Interface mutations in a nanobody modelled against a helix-turn-helix DNA-binding domain protein from Actinomycetes

The target is a helix-turn-helix DNA-binding domain protein from Actinomycetes, and the binder is a nanobody of 124 residues. Structures and binding effects in this text are all inferred by computation; none has been observed by experiment. Residues are numbered sequentially along each chain, not by an antibody scheme.

Target sequence: MPTTAEDLRPFLGPAWDQLTPDQRDRVAEENDRIHARYADPDQEDEHQAALNAAVEYLLGEVTIDDAGASYAAARREAARLLVPARQIAAMASADGMPDAQAARRSGVDRMTLLKDLGKR

Starting nanobody sequence: QVQLVESGGGLVQAGGSLRLSCAASERTLNIYAMGWFRQAPGKEREFVAAIVRTGKITDYADSVKGRFTISRDNNKNTISLQMNSLKPEDTAVYYCAASKYYFTSGTEELYPHWGQGTQVTVSS

The predicted pose of the binder on its target:
Amino acid sequence: MPTTAEDLRPFLGPAWDQLTPDQRDRVAEENDRIHARYADPDQEDEHQAALNAAVEYLLGEVTIDDAGASYAAARREAARLLVPARQIAAMASADGMPDAQAARRSGVDRMTLLKDLGKR
Amino acid sequence: QVQLVESGGGLVQAGGSLRLSCAASERTLNIYAMGWFRQAPGKEREFVAAIVRTGKITDYADSVKGRFTISRDNNKNTISLQMNSLKPEDTAVYYCAASKYYFTSGTEELYPHWGQGTQVTVSS
Repeated sequence: MPTTAEDLRPFLGPAWDQLTPDQRDRVAEENDRIHARYADPDQEDEHQAALNAAVEYLLGEVTIDDAGASYAAARREAARLLVPARQIAAMASADGMPDAQAARRSGVDRMTLLKDLGKR
Repeated sequence: QVQLVESGGGLVQAGGSLRLSCAASERTLNIYAMGWFRQAPGKEREFVAAIVRTGKITDYADSVKGRFTISRDNNKNTISLQMNSLKPEDTAVYYCAASKYYFTSGTEELYPHWGQGTQVTVSS
């Protein structure tokens, strides 16, 4: 069943009054697309984040440039933190931790770790 | 899992002011809509104020409008409640709460994450 705008009203609160009727309908349409994109029950957090972003976009709270800048900053920080994670994962593996466990616990990609260890 | 910690409570005379803060350990608050609730002894917990994750939309209980201001500083990973013109009726434990929903004002069930609370006591 397609989402109606009224289905979302309890979750929008005061934002309901700030959205035009057309914008309310647009959020409902986007909810259906978002649900199809993140259909797995384990993806509820992604579903909610995408729906929040749709509302923020329509209200002008977050522009595409705002979203892009935030994402780029997070990628840059992740790249910086990957350096020590790779180092420690390699050392833990060299100290006897199974390679799969070292990758899993550090979050380092398994193939990256194996390459760092000279195994691939 | 977010862990919320309130601070800034205390004893204040009627007409005075306090500023409450809420911070998270280990996780950024910038993905959450945030709220303040309060509970006086023997009463149900009640809504005080809410703010969307971007800070651009707020809501207040009628009893605190014009006296309380919710704000957030996502760079410092904090939200605050500035409480002015305090009255004895404002005496309560104040709780900060977080939700991933866009905006859930006074609906407690839609806030899965709560702090331990900070006591505010307003003497006459």

The starting design is modelled against a largely helical surface of the target that mixes greasy residues (F11, L12, A15, V55, L59) with acids (D45, E56, E61). Two binder loops do most of the work. In CDR2, R53 forms a salt bridge with target E56, T54 hydrogen-bonds to E61, the K56 side chain hydrogen-bonds to the backbone of E61, I57 rests on Q18, and D59 on P14. In CDR3, K100 pairs with D45, Y101 covers F11 and Q48, and Y102 reaches A15, N52, V55, E56 and E61, with a hydrogen bond to E61. F103 shares a backbone-to-backbone hydrogen bond with F11 and sits against P14, while L110 also touches F11. This design is the first reference; each candidate below is compared with the reference of its moment.

The first candidate carries two CDR3 mutations, Y102F and S105T. Together they are computed to be unfavorable, and the reference stays. Y102 loses its hydrogen bond to target E61 and its contacts with E56 and E61, while F102 keeps A15, N52, V55 and the backbone hydrogen bond to N52. Residue 105 only grazes P14 before and after. The likely reason is that phenylalanine has no hydroxyl to offer the acidic E61, although the two mutations are not tested apart.

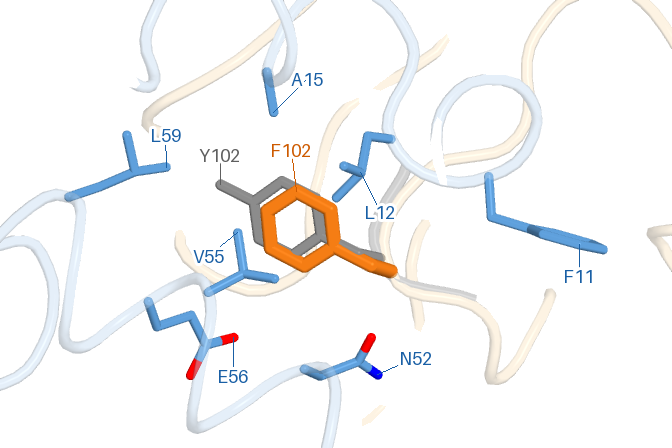
Close-up of Y102F, with the old side chain in gray, the new one in orange and target residues, including A15, N52, V55 and E56, in blue. Each close-up shows one of several predicted models, with close polar atoms joined by dashes; the description keeps to bonds found in a majority of the models.

The next candidate combines I57V in CDR2 with Y101H in CDR3. It ranks lower than the reference, which is kept. I57 had touched target Q18, and Y101 had covered F11 and Q48; with both changed, the model finds no dependable placement for either new side chain. Valine is smaller than isoleucine, and histidine is more polar than tyrosine, so weaker cover of the greasy F11 is a plausible inference, but the pair does not show which mutation matters more.

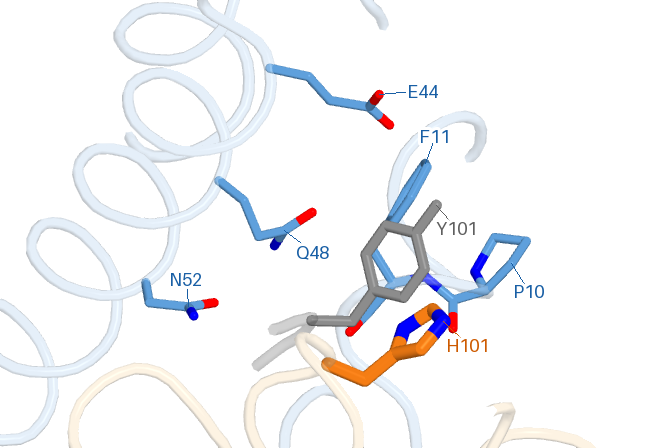
Close-up of Y101H near target residues F11, E44, Q48 and N52.

I57L and F103I come next, and this candidate ranks level with the reference, so neither mutation is carried forward. L57 keeps its contact with target Q18 and adds A15. I103 still rests on P14 but no longer shows the backbone hydrogen bond with F11. A small gain at one site may offset a small loss at the other, which is only an inference from the contacts.

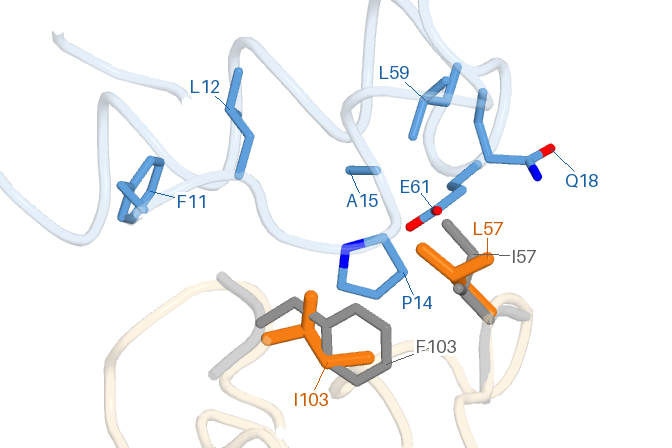
Close-up of F103I and I57L with target residues F11, P14, A15 and Q18 among those drawn.

A33E in CDR1 is then paired with Y101F in CDR3. The candidate is computed to be strongly unfavorable, and the reference is unchanged. A33 had no steady contact with the target, whereas Y101 covered F11 and Q48; neither replacement is placed reliably. One possible reason is that E33 adds negative charge to a binder facing a target surface already rich in acids.

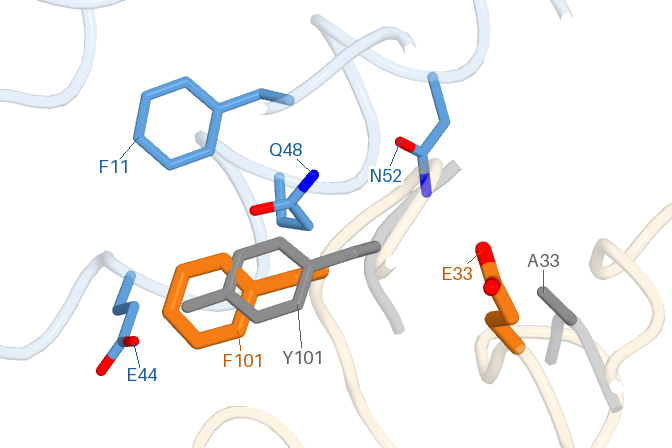
Close-up of Y101F and A33E with target residues F11, E44, Q48 and N52.

Y101F returns in the following candidate, this time beside K56Y in CDR2. The pair is computed to be favorable and becomes the new reference. Y56 gives up the lysine's hydrogen bond to the backbone of E61 but still lies against that residue, and F101 holds both F11 and Q48, as tyrosine did. I57 also gains P14. The contacts at position 101 suggest that an aromatic ring is enough to cover F11 and Q48. They do not clearly explain why the pair gains, since the lysine's hydrogen bond is lost.

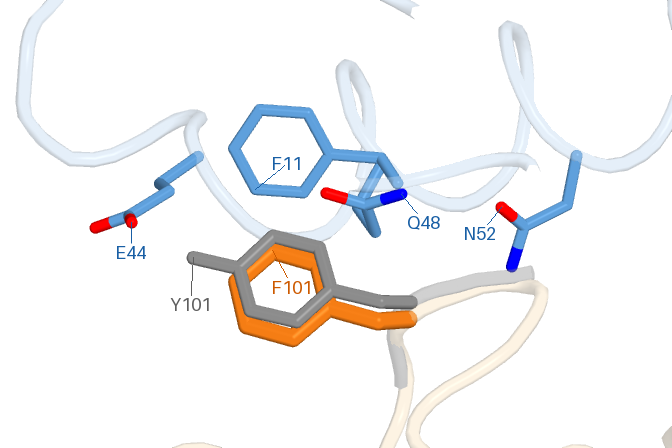
Close-up of Y101F with target residues F11, E44, Q48 and N52.

From this reference, I57Y is combined with F101Y, which restores the original tyrosine. The candidate ranks higher, and both mutations are carried forward. I57 had touched P14, A15 and Q18; Y57 instead meets Q18, L59 and E61. Y101 keeps F11 and Q48. Elsewhere, binder N30 gains a hydrogen bond to target D45 and Y102 adds L59, while K100 loses its salt bridge with D45. The larger, aromatic and partly polar tyrosine plausibly suits a patch containing both greasy L59 and acidic E61.

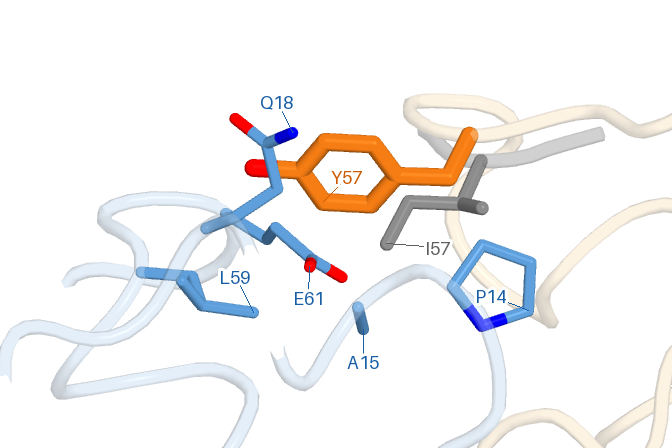
Close-up of I57Y with target residues P14, A15, Q18, L59 and E61.

Y57N and F103V form the next candidate, which ranks far lower, so the reference stands. Y57 had contacted Q18, L59 and E61, and F103 had paired backbone to backbone with F11 and G13 while resting on P14. Neither replacement has a trustworthy position in the model. Both mutations swap an aromatic side chain for a smaller one, and the lost cover is a likely cause, though its division between the two sites is unknown.

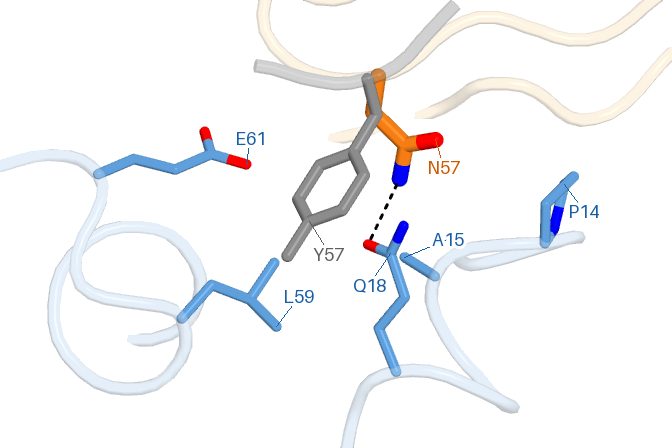
Close-up of Y57N with target residues P14, A15, Q18, L59 and E61.

Y101V is next tried with S105N, both in CDR3. This candidate too is computed to be strongly unfavorable, and nothing is carried forward. The reference has Y101 over F11 and Q48, and S105 merely brushing P14. The altered loop cannot be placed with confidence. Valine lacks the ring that both tyrosine and phenylalanine supply at position 101, so it probably covers F11 and Q48 less well, but a contribution from S105N cannot be excluded.

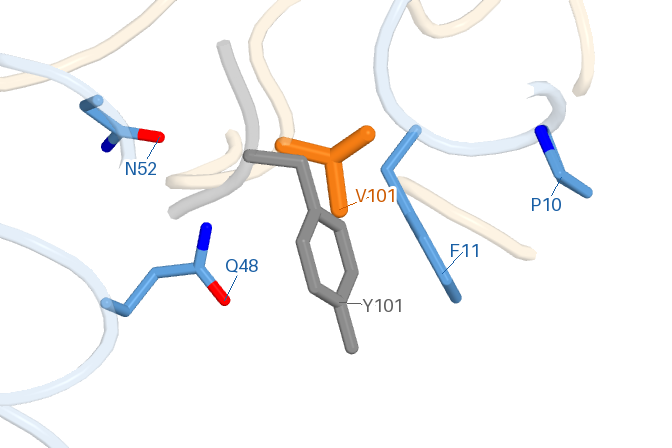
Close-up of Y101V laid onto the earlier design's pose, with target residues P10, F11, Q48 and N52.

T54N and Y57V, both in CDR2, make up the following candidate. It falls far below the reference, which is retained. N54 keeps contact with E61 but loses the hydrogen bond to it and the contact with E56. V57 touches only P14, where Y57 had met Q18, L59 and E61. L29 also loses its contact with E46. The small valine likely cannot replace the tyrosine's reach, and the lost hydrogen bond at T54 may add to the penalty.

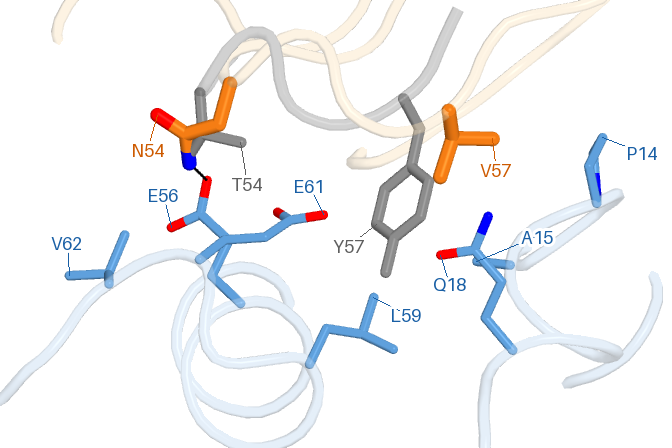
Close-up of Y57V and T54N with target residues including P14, Q18, E56, L59 and E61.

Y32N in CDR1 and Y101W in CDR3 are then combined. The result ranks far lower, leaving the reference in place. Y32 had rested on A49 and N52, and Y101 on F11 and Q48; neither new side chain settles reliably. Tryptophan is aromatic but bulkier than tyrosine, while asparagine removes a ring at position 32. Either change could be responsible.

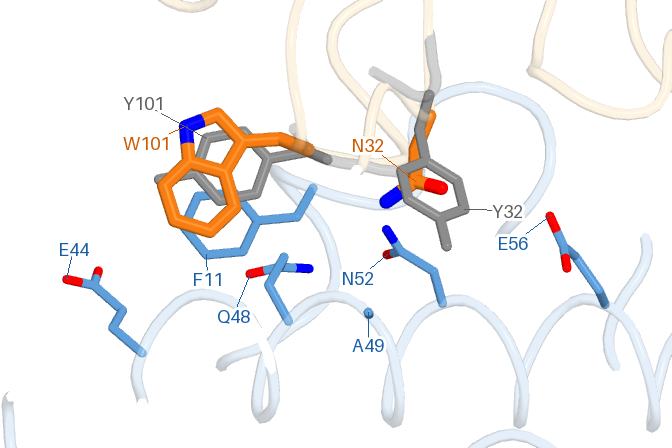
Close-up of Y101W and Y32N laid onto the earlier design's pose, with target residues including F11, Q48, A49 and N52.

The next candidate joins V52N to Y56I in CDR2. It is computed to be strongly unfavorable, and the reference persists. V52 had only skimmed E61, and N52 of the binder has no steady contact; I56 still lies against E61. CDR1 changes more: R27 gains a salt bridge with D45 and I31 gains contacts with D45 and N52, but L29 loses E46, N30 loses its hydrogen bond to D45, and Y32 loses N52. These exchanges do not plainly account for so large a drop.

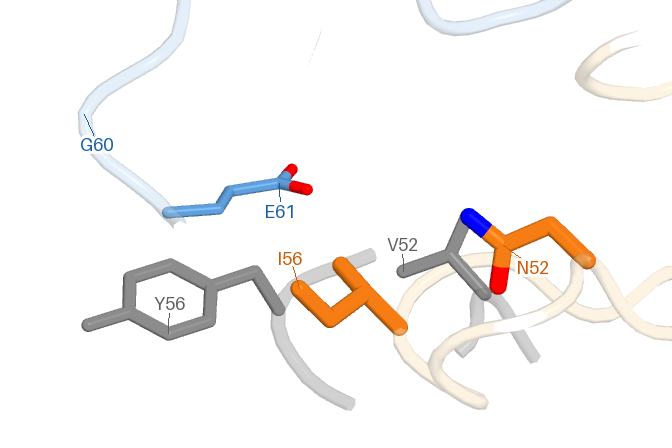
Close-up of Y56I and V52N with target residues G60 and E61.

L29V in CDR1 and T104P in CDR3 follow. This candidate ranks higher and becomes the reference with both mutations. L29 had touched D45, E46 and A49, whereas V29 has no steady contact; P104 now lightly meets P10 and F11, where T104 met nothing consistently. The N30 hydrogen bond to D45 also disappears. The contacts do not explain the gain, and the pair leaves its source open.

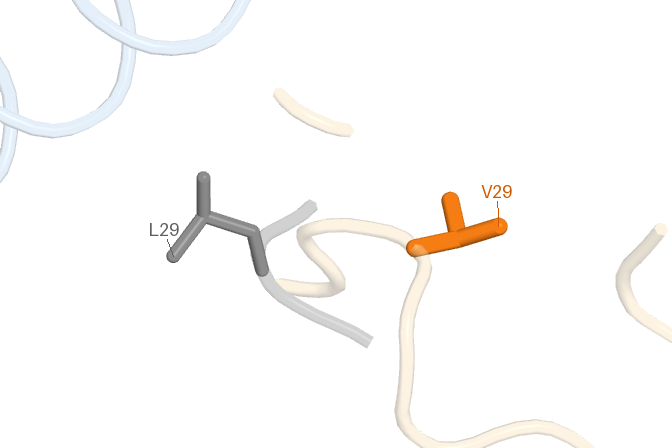
Close-up of L29V, with the old binder laid onto the new pose and no target residue near enough to be drawn.

Y32R and F103L are now introduced together. The candidate ranks far lower, and the reference remains. Y32 had rested on N52, while F103 had joined backbones with F11 and G13 and sat against P14. Neither replacement finds a dependable place. Both remove an aromatic ring, which may weaken the fit, but the evidence does not separate them.

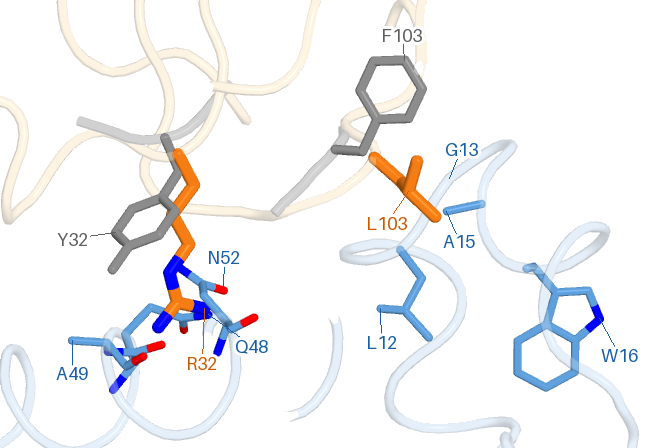
Close-up of F103L and Y32R laid onto the earlier design's pose, with target residues including L12, G13, A49 and N52.

Y32F is next paired with D59S in CDR2. This pair is computed to be strongly unfavorable, and the reference does not change. Y32 had touched N52 and D59 had touched P14; the model places neither new residue securely. F32 keeps the ring but loses the hydroxyl, and S59 is smaller and uncharged. The contacts alone do not say which loss counts.

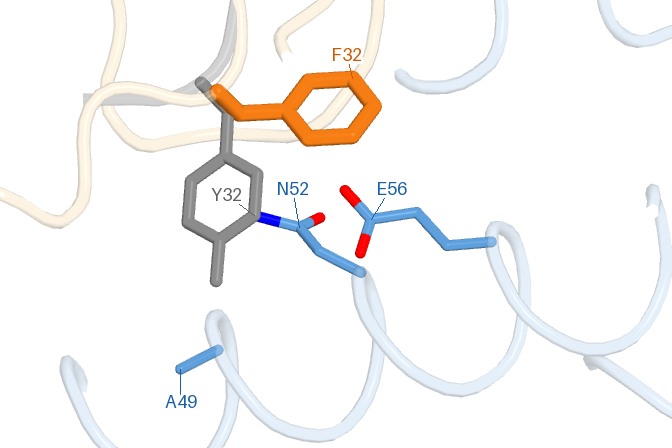
Close-up of Y32F laid onto the earlier design's pose, with target residues A49, N52 and E56.

The last candidate repeats Y32F, now with S105Y in CDR3. It again ranks far lower, so the reference is final. Y32 had met N52, and S105 had rested on P14; both new side chains lack a reliable position. The bulk of Y105 may be hard to fit where a small serine sat, though Y32F could equally be at fault.

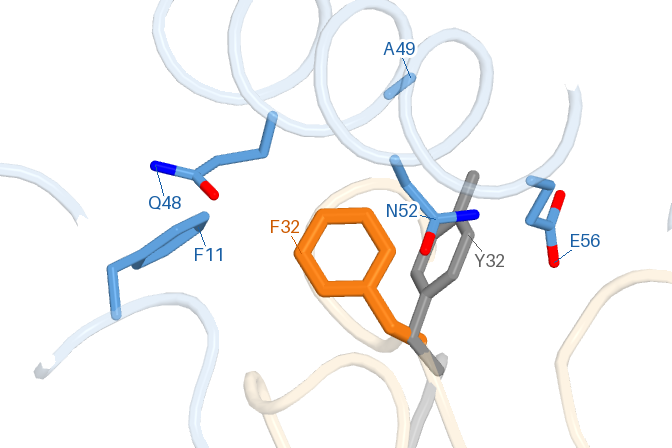
Close-up of Y32F with target residues including F11, Q48, A49 and N52.

The best design overall is therefore the one carrying L29V, K56Y, I57Y and T104P relative to the start, with the original Y101 restored. It is computed to rank far above the starting design, with a confidently modelled interface.

Final nanobody sequence: QVQLVESGGGLVQAGGSLRLSCAASERTVNIYAMGWFRQAPGKEREFVAAIVRTGYYTDYADSVKGRFTISRDNNKNTISLQMNSLKPEDTAVYYCAASKYYFPSGTEELYPHWGQGTQVTVSS

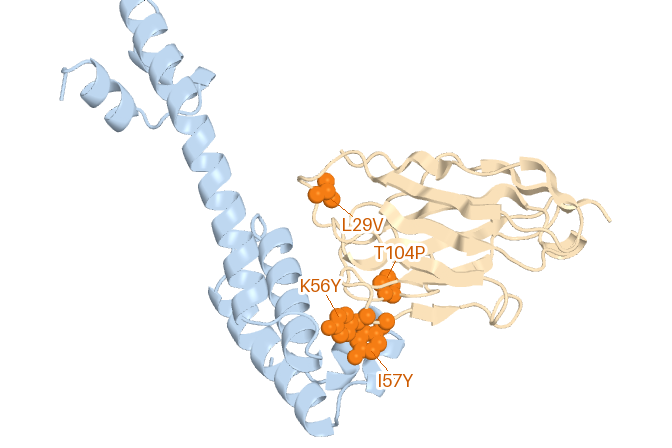
The whole final complex, with the target in pale blue, the binder in pale orange and the side chains that differ from the start as orange spheres.

Taken together, the predictions favor a binder that sets aromatic side chains against the target's greasy helical surface and adds polar groups where its acids lie. At position 101, tyrosine or phenylalanine covers F11 and Q48; histidine, valine and tryptophan all appear in lower-ranked pairs. At 57, tyrosine reaches Q18, L59 and E61 and is favored over isoleucine, while valine and asparagine appear only in candidates that lose ground. At 102, tyrosine seems worth keeping for its broad contacts and its hydrogen bond to E61. At 56, tyrosine is present in the gains, and isoleucine in a large loss shared with V52N. Y32 is best left alone, since asparagine, arginine and phenylalanine all accompany large losses, though never by themselves. F103 is also the safer choice: isoleucine roughly holds level beside I57L, but valine and leucine occur in much poorer pairs. R53 and T54 give E56 and E61 a charged and a polar partner; R53 is never varied, and T54N is tried only with Y57V. D59 and the small S105, both near P14, are likewise prudent to keep. What to avoid, on present evidence, is shrinking the aromatic side chains, adding negative charge near the target's acids, and placing bulk at 105, with the last two resting on single paired trials.